Tuning a minibinder against a halobacterial plasmid stabilization protein

The target was a plasmid stabilization system protein from Halobacteria, or possibly one domain of it. Its site combined strands, neighbouring loops and an adjoining helical surface.

Target sequence: MPSSDDWTWAFTSQAADQFENLDAHVQDRIVSKLDEVVGSEWRDPDDFLEPLTGGPFSKLRVGQYRLACVLDRESSVLEVHRIEHRSGAYTADD

The starting minibinder, 66 residues long: PSKFRELLKDKLRVYKKYRPESREPIEDLMELVEGISDEDAKEVMKAINRMDAEEIREFIEELRRR

The two are predicted to dock like this:
């Protein structure tokens, strides 16, 4: 049974700092995507995420950016921990 | 135990910039965060995404009575 009827998103301090430094149009795209992920009742937020090898993080793709996220299922919070530009990250996709 | 209060502080900092027409009630809410329970902070995080400035003001008044 899906348990995502009241998901929300939140930024850690690091992600909030990174977000504030982005151009406004990138900010709009990121928030729109986060709202889509937490508002999509028929898809678990996991369906939008790509698990990262070797850690608890998953990636959420937003245009040329990747958000490193953690799902807190007990509280139904999608925690955004980092925001990375694809071209600024090395291409060892790795 | 202040996980949701810390998350709420960072969300409100972002929200203030992202939603300038709600800046005033968001700033008021930021001052309130230190005095609300973690359970109330979680409720705020879930509700605020769907509120306009007037709704946030009403919610602040209710929180102050708790």
């Amino acid at each position: 049974m899906p348990s995502s009827d009241d998901w929300t998103w939140a930024f850690t301090s690091q992600a909030a700092d990174q977000f504030e430094n982005l151009d406004a149009h990138v900010q709009d795209r990121i928030v729109s995507k986060l709202d889509e992920v937490v508002g999509s009742e028929w898809r678990d937020p996991d369906d939008f995420l790509e698990p990262l090898t070797g850690g608890p993080f998953s990636k959420l793709r937003v245009g040329q950016y990747r958000l490193a996220c953690v799902l807190d299922r007990e509280s139904s919070v999608l925690e955004v921990h980092r925001i990375e530009h694809r071209s600024g990250a090395y291409t060892a996709d790795d | 135990p202040s996980k949701f209060r810390e998350l709420l502080k960072d969300k409100l900092r972002v929200y203030k910039k992202y939603r300038p027409e709600s800046r005033e009630p968001i700033e008021d809410l930021m001052e309130l965060v230190e005095g609300i329970s973690d359970e109330d902070a979680k409720e705020v995080m879930k509700a605020i995404n769907r509120m306009d400035a007037e709704e946030i003001r009403e919610f602040i008044e209710e929180l102050r009575r708790r």

All structures and outcomes here were computed, and none was measured at the bench. Residues belong to the binder unless marked as the target's.

At the start, the binder's first helix ran across the site, from Lys3 beside the target's Asp72 and Glu79 to Tyr18 against the target's Val31. Its third helix lay near the target's Thr8 and Ser75. A script chose the mutations, applying each step to the best design so far.

Step 1, Lys11→Gln in the first helix, improved the modelled interface and was kept. Lysine had hydrogen-bonded to the backbone of the target's Trp9. Glutamine rested against the target's Trp9 and Ala10 and bonded to its Phe11 backbone instead. An amide can both donate and accept hydrogen bonds, which may suit this strand.

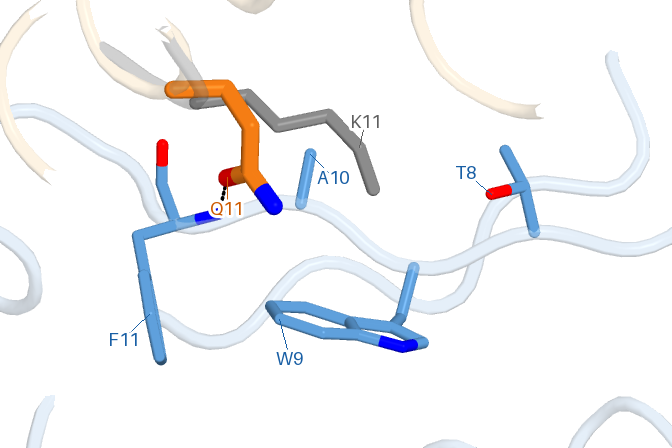
Lys11→Gln, with the old side chain gray, the new one orange and the target's Thr8, Trp9, Ala10 and Phe11 blue. These views use one predicted model apiece and draw its polar contacts as dashes; some don't hold up in repeat predictions, and the text doesn't count them.

Step 2 paired Lys3→Arg with Leu7→Tyr, early in the first helix, and underperformed in silico. Arginine preserved the salt bridges to the target's Asp72 and Glu79. Tyrosine kept leucine's contacts with the target's Ala10 and Thr12 and added a hydrogen bond to its Glu79. These contacts did not explain the decline, and the pair was dropped.

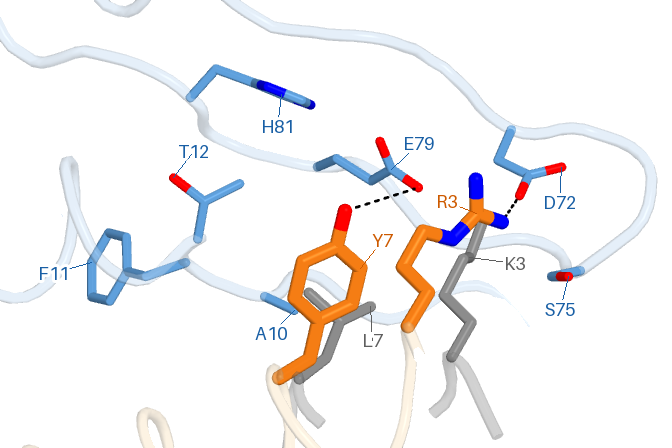
Lys3→Arg and Leu7→Tyr beside the target's Ala10, Thr12, Asp72 and Glu79.

With Leu7→Glu and Asp10→Ser in step 3, the design was far inferior by the score. Leucine had touched the target's Ala10 and Thr12, and aspartate had bonded to its Ser13 backbone, but the variant could not be placed reliably. Putting an acid near the target's Glu79 may have contributed, though neither mutation was tested alone.

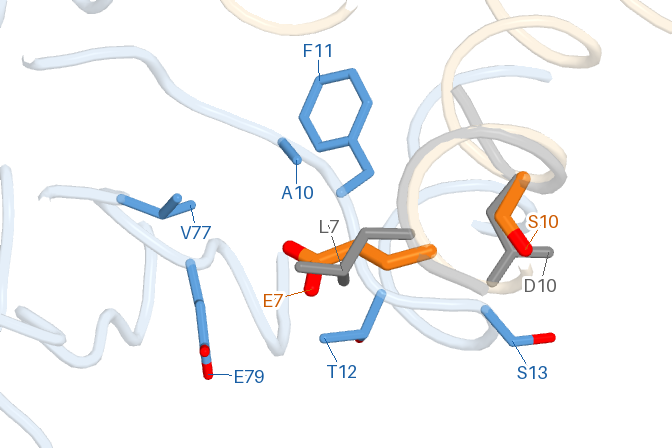
Leu7→Glu and Asp10→Ser overlaid on the earlier design's pose, with the target's Ala10, Thr12, Ser13 and Glu79.

In step 4, Lys3→Gly and the third-helix mutation Asn49→Phe were predicted to diminish binding. Glycine gave up lysine's salt bridges. Phenylalanine lay against the target's Thr8, Trp9 and Val38, but lacked asparagine's hydrogen bonds to that strand. Either loss of polar contacts could have been responsible.

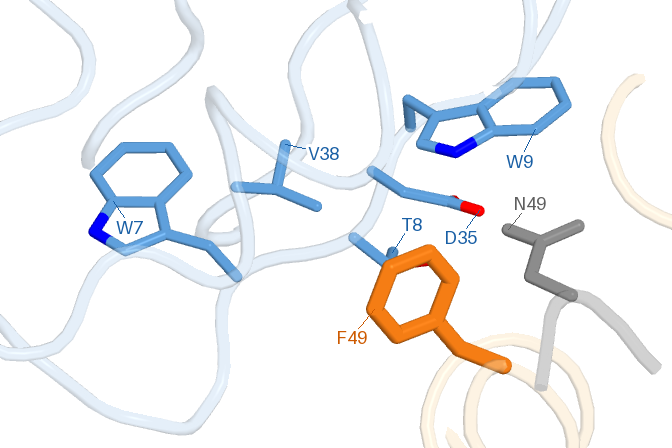
Asn49→Phe near the target's Thr8, Trp9 and Val38.

Step 5 introduced Tyr15→Phe and Tyr18→Met, late in the first helix, and the modelled interface deteriorated. Position 15 still leaned on the target's Trp9. Methionine retained the target's Phe19 and Val31 as neighbours, but lost tyrosine's contact with its Gln27 and hydrogen bond to its Asp28. A flexible chain may have filled this spot less well than a ring, although the missing hydroxyl at 15 could also have mattered.

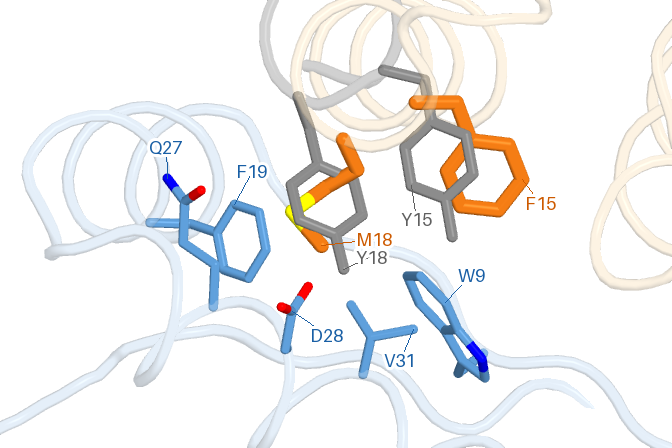
Tyr15→Phe and Tyr18→Met with the target's Trp9, Phe19, Gln27, Asp28 and Val31.

Leu7→Arg and Ser37→Thr, in step 6, underperformed in silico. Arginine formed a salt bridge with the target's Glu79 but left its Ala10 and Thr12, where leucine had sat. Position 37, in a loop, made no lasting contact with either side chain. The charge pair may have been a poor exchange for nonpolar packing.

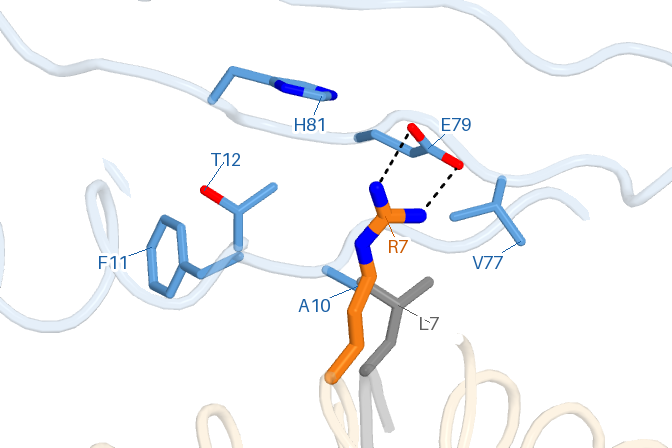
Leu7→Arg among the target's Ala10, Thr12 and Glu79.

Step 7, Tyr18→Phe, left the modelled interface about as good as before, and tyrosine stayed. Phenylalanine covered the target's Phe19, Gln27 and Val31, and touched its Asp28 without the former hydrogen bond. This suggested that the ring mattered more than the hydroxyl.

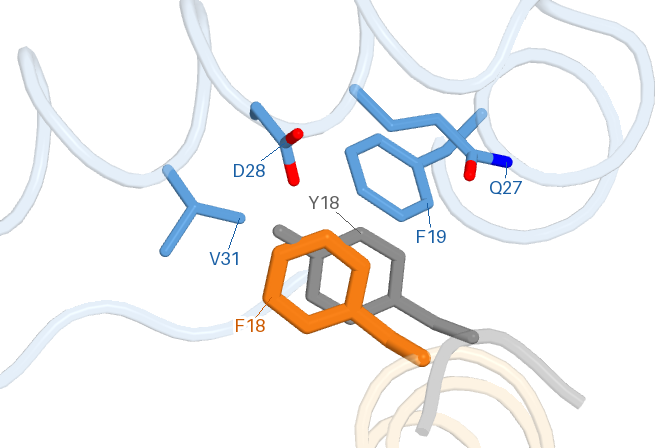
Tyr18→Phe against the target's Phe19, Gln27, Asp28 and Val31.

Step 8 combined Asp10→Asn with Ser22→Ile and outperformed the best design so far by a wide margin in silico. Both were carried forward. Aspartate had bonded to the backbone of the target's Ser13, whereas asparagine bonded to that of its Phe11, as Gln11 did. Lys46 also gained bonds to the backbone of the target's Ser75 and Ser76. A neutral amide able to donate hydrogen bonds plausibly suited this acidic target. Loop position 22 stayed off the interface, but an indirect contribution could not be excluded.

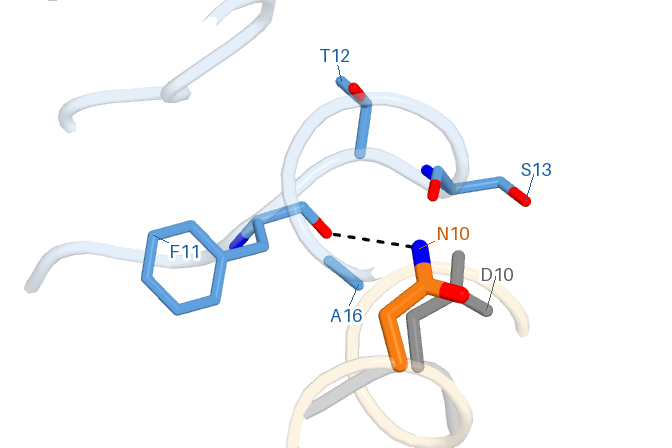
Asp10→Asn beside the target's Phe11, Thr12, Ser13 and Ala16.

Lys17→His, on the first helix in step 9, was predicted to diminish binding sharply. Lysine had only grazed the target's Glu20, while histidine bonded to that residue's backbone and to the target's Gln27. Meanwhile Lys42, Lys46 and Asn49 each lost a contact. The local gain may have come at the third helix's expense.

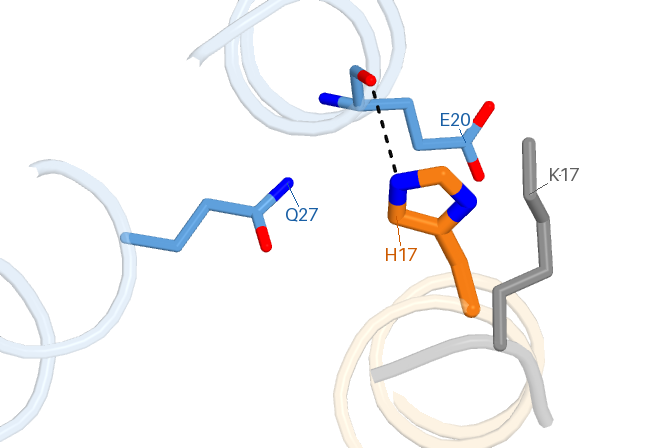
Lys17→His near the target's Glu20 and Gln27.

In step 10, Tyr18→Val proved inferior by the score. Valine still reached the target's Phe19, Gln27 and Val31 but made no bond to its Asp28, and Gln11 lost its bond to the target's Phe11. Since phenylalanine had managed without a hydroxyl, the missing aromatic ring was the likelier cause.

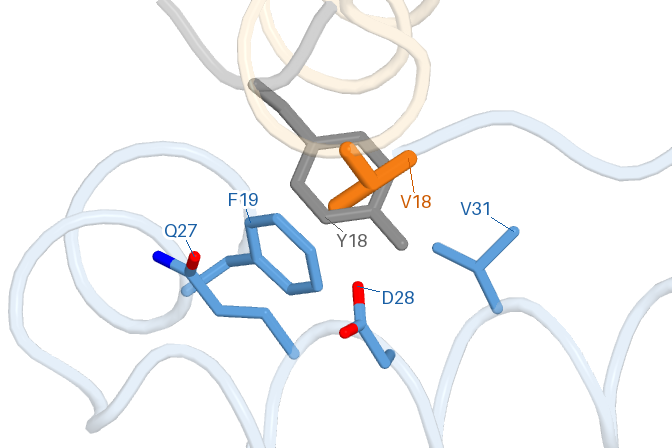
Tyr18→Val with the target's Phe19, Gln27, Asp28 and Val31.

Step 11 made Asn49→Phe and Arg50→Tyr in the third helix, and the modelled interface deteriorated greatly. Phenylalanine again replaced hydrogen bonds to the target's Thr8 and Trp9 with packing. Tyrosine kept arginine's contact with the target's Pro2, reached its Asp6 and bonded to its Trp7 backbone, while Tyr15 slipped off the target's Trp9. Phe49 had now appeared in two setbacks, though never alone.

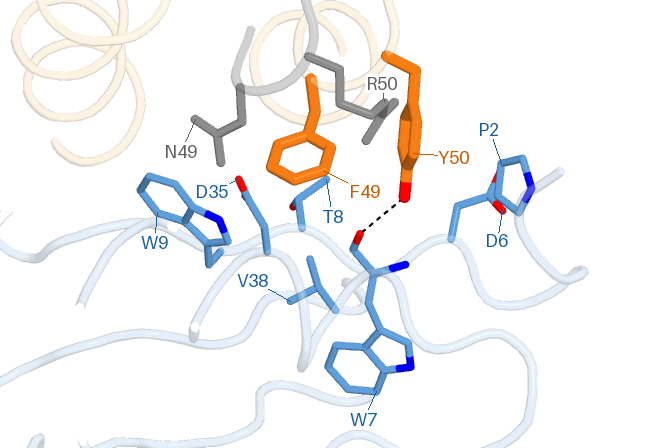
Asn49→Phe and Arg50→Tyr with the target's Pro2, Asp6, Trp7, Thr8, Trp9 and Val38.

Gln11→Trp, in step 12, underperformed badly in silico. Tryptophan lay on the target's Trp9 and bonded to its backbone, but lost glutamine's hold on the target's Ala10 and Phe11. Lys46 also shed contacts. The bulky ring apparently could not replace an amide fitted to the strand.

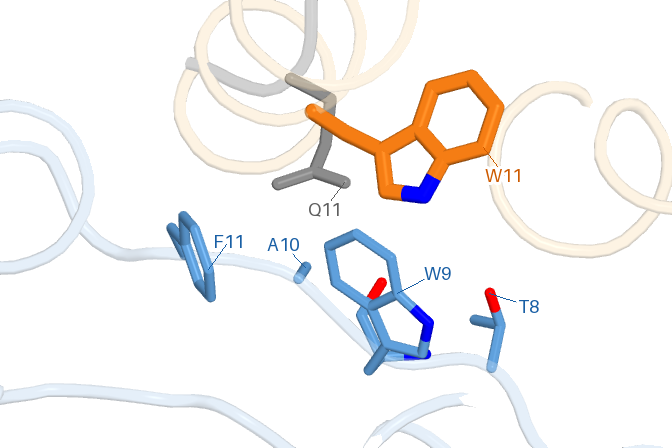
Gln11→Trp alongside the target's Thr8, Trp9, Ala10 and Phe11.

Step 13 brought Ser2→Gly and Gln11→Lys, a pair that was far inferior by the score. Neither residue at position 2, in the opening loop, engaged the target consistently. Lysine bonded to the target's Thr8 and Trp9 instead of its Phe11, and Asn49 lost hold of the target's Trp9. Together with step 1, this pointed to the loss of glutamine as the probable cause.

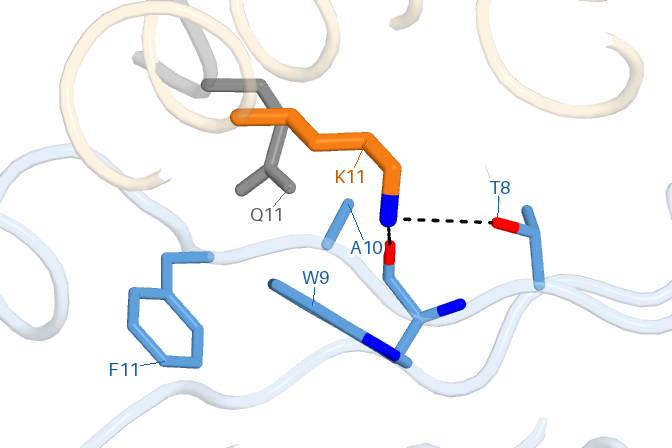
Gln11→Lys alongside the target's Thr8, Trp9, Ala10 and Phe11.

In step 14, Pro1→Ser and Met45→Ile were predicted to boost binding, and both were kept. The first residue had no persistent contact before or after. On the third helix, methionine had touched the target's Thr8, Ala10 and Val77, while isoleucine touched only that alanine, and Leu7 regained the target's Thr12. A compact side chain may have let the helices settle better, but the two mutations were not separated.

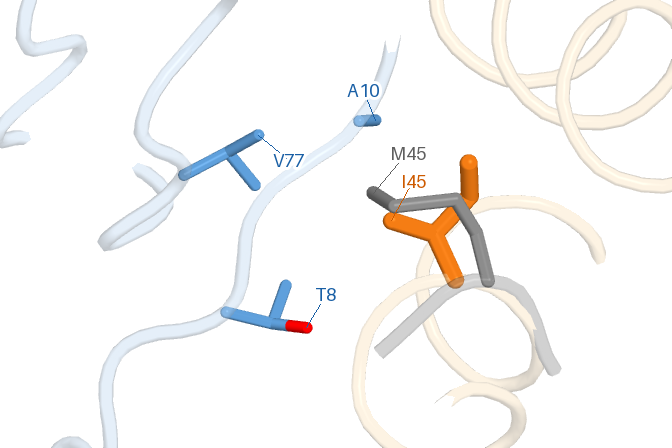
Met45→Ile near the target's Thr8, Ala10 and Val77.

After Phe4→Gly in step 15, the modelled interface deteriorated. Phenylalanine's contact with the target's Ser75 vanished, as did the salt bridges of neighbouring Lys3, although Ser2 picked up bonds to the target's Glu79. Glycine favors helices poorly and may have loosened the start of the first one.

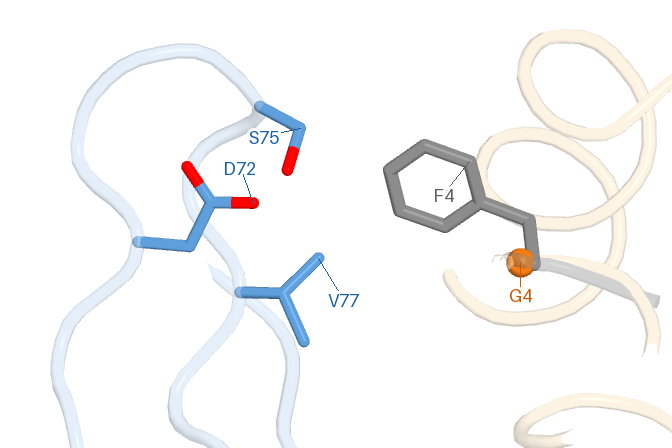
Phe4→Gly with the target's Asp72, Ser75 and Val77.

Step 16, Asn10→Thr with Asn49→Arg, came out about level by the score and was not adopted. Threonine touched the target's Phe11 without asparagine's backbone bond. Arginine exchanged hydrogen bonds to the target's Thr8 and Trp9 for a salt bridge with its Asp35. A gain may have offset a loss, or both changes may have been neutral.

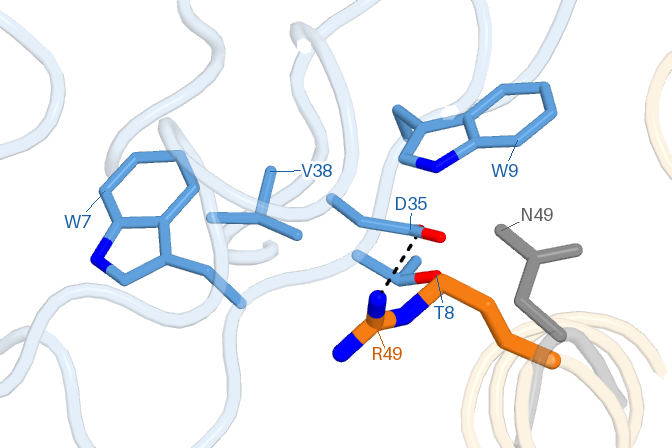
Asn49→Arg among the target's Thr8, Trp9, Asp35 and Val38.

The best design overall came from step 14, carrying Pro1→Ser, Asp10→Asn, Lys11→Gln, Ser22→Ile and Met45→Ile. It far outperformed the starting design in silico, and its interface was predicted with confidence.

Final sequence: SSKFRELLKNQLRVYKKYRPEIREPIEDLMELVEGISDEDAKEVIKAINRMDAEEIREFIEELRRR

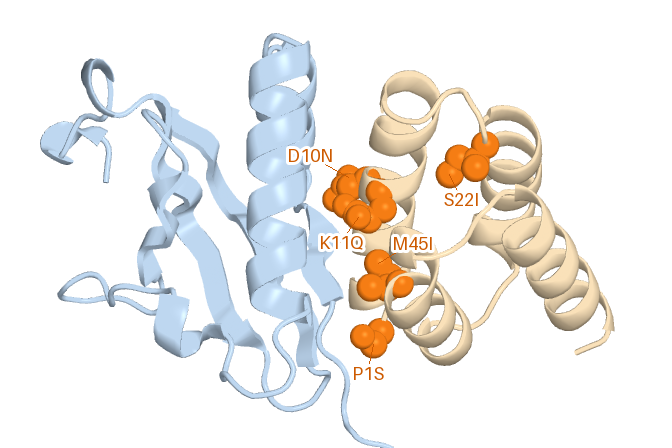
The final complex, with the target pale blue, the binder pale orange and side chains that differ from the start as orange spheres.

Against this target, the predictions favored neutral amides at binder positions 10 and 11, both bonding to the backbone of the target's Phe11, with the clearest evidence for Gln11. Around them they favored Leu7 and Ile45 over the target's Ala10, an aromatic ring at 18 against its Phe19 and Val31, and Phe4 by its Ser75. The best model also retained Lys3 and Arg13 opposite the target's acids, Val14 against its Phe11 and Phe19, and Lys46 and Asn49 as hydrogen-bonding partners, though none of these was varied alone.

The predictions disfavored lysine or tryptophan at 11, histidine at 17, valine at 18 and glycine at 4. On the weaker evidence of paired mutations, they also disfavored tyrosine or a charge at 7 and phenylalanine at 49. Extra contacts at the mutated residue often accompanied a poorer prediction, so each change is best judged across both contacting helices.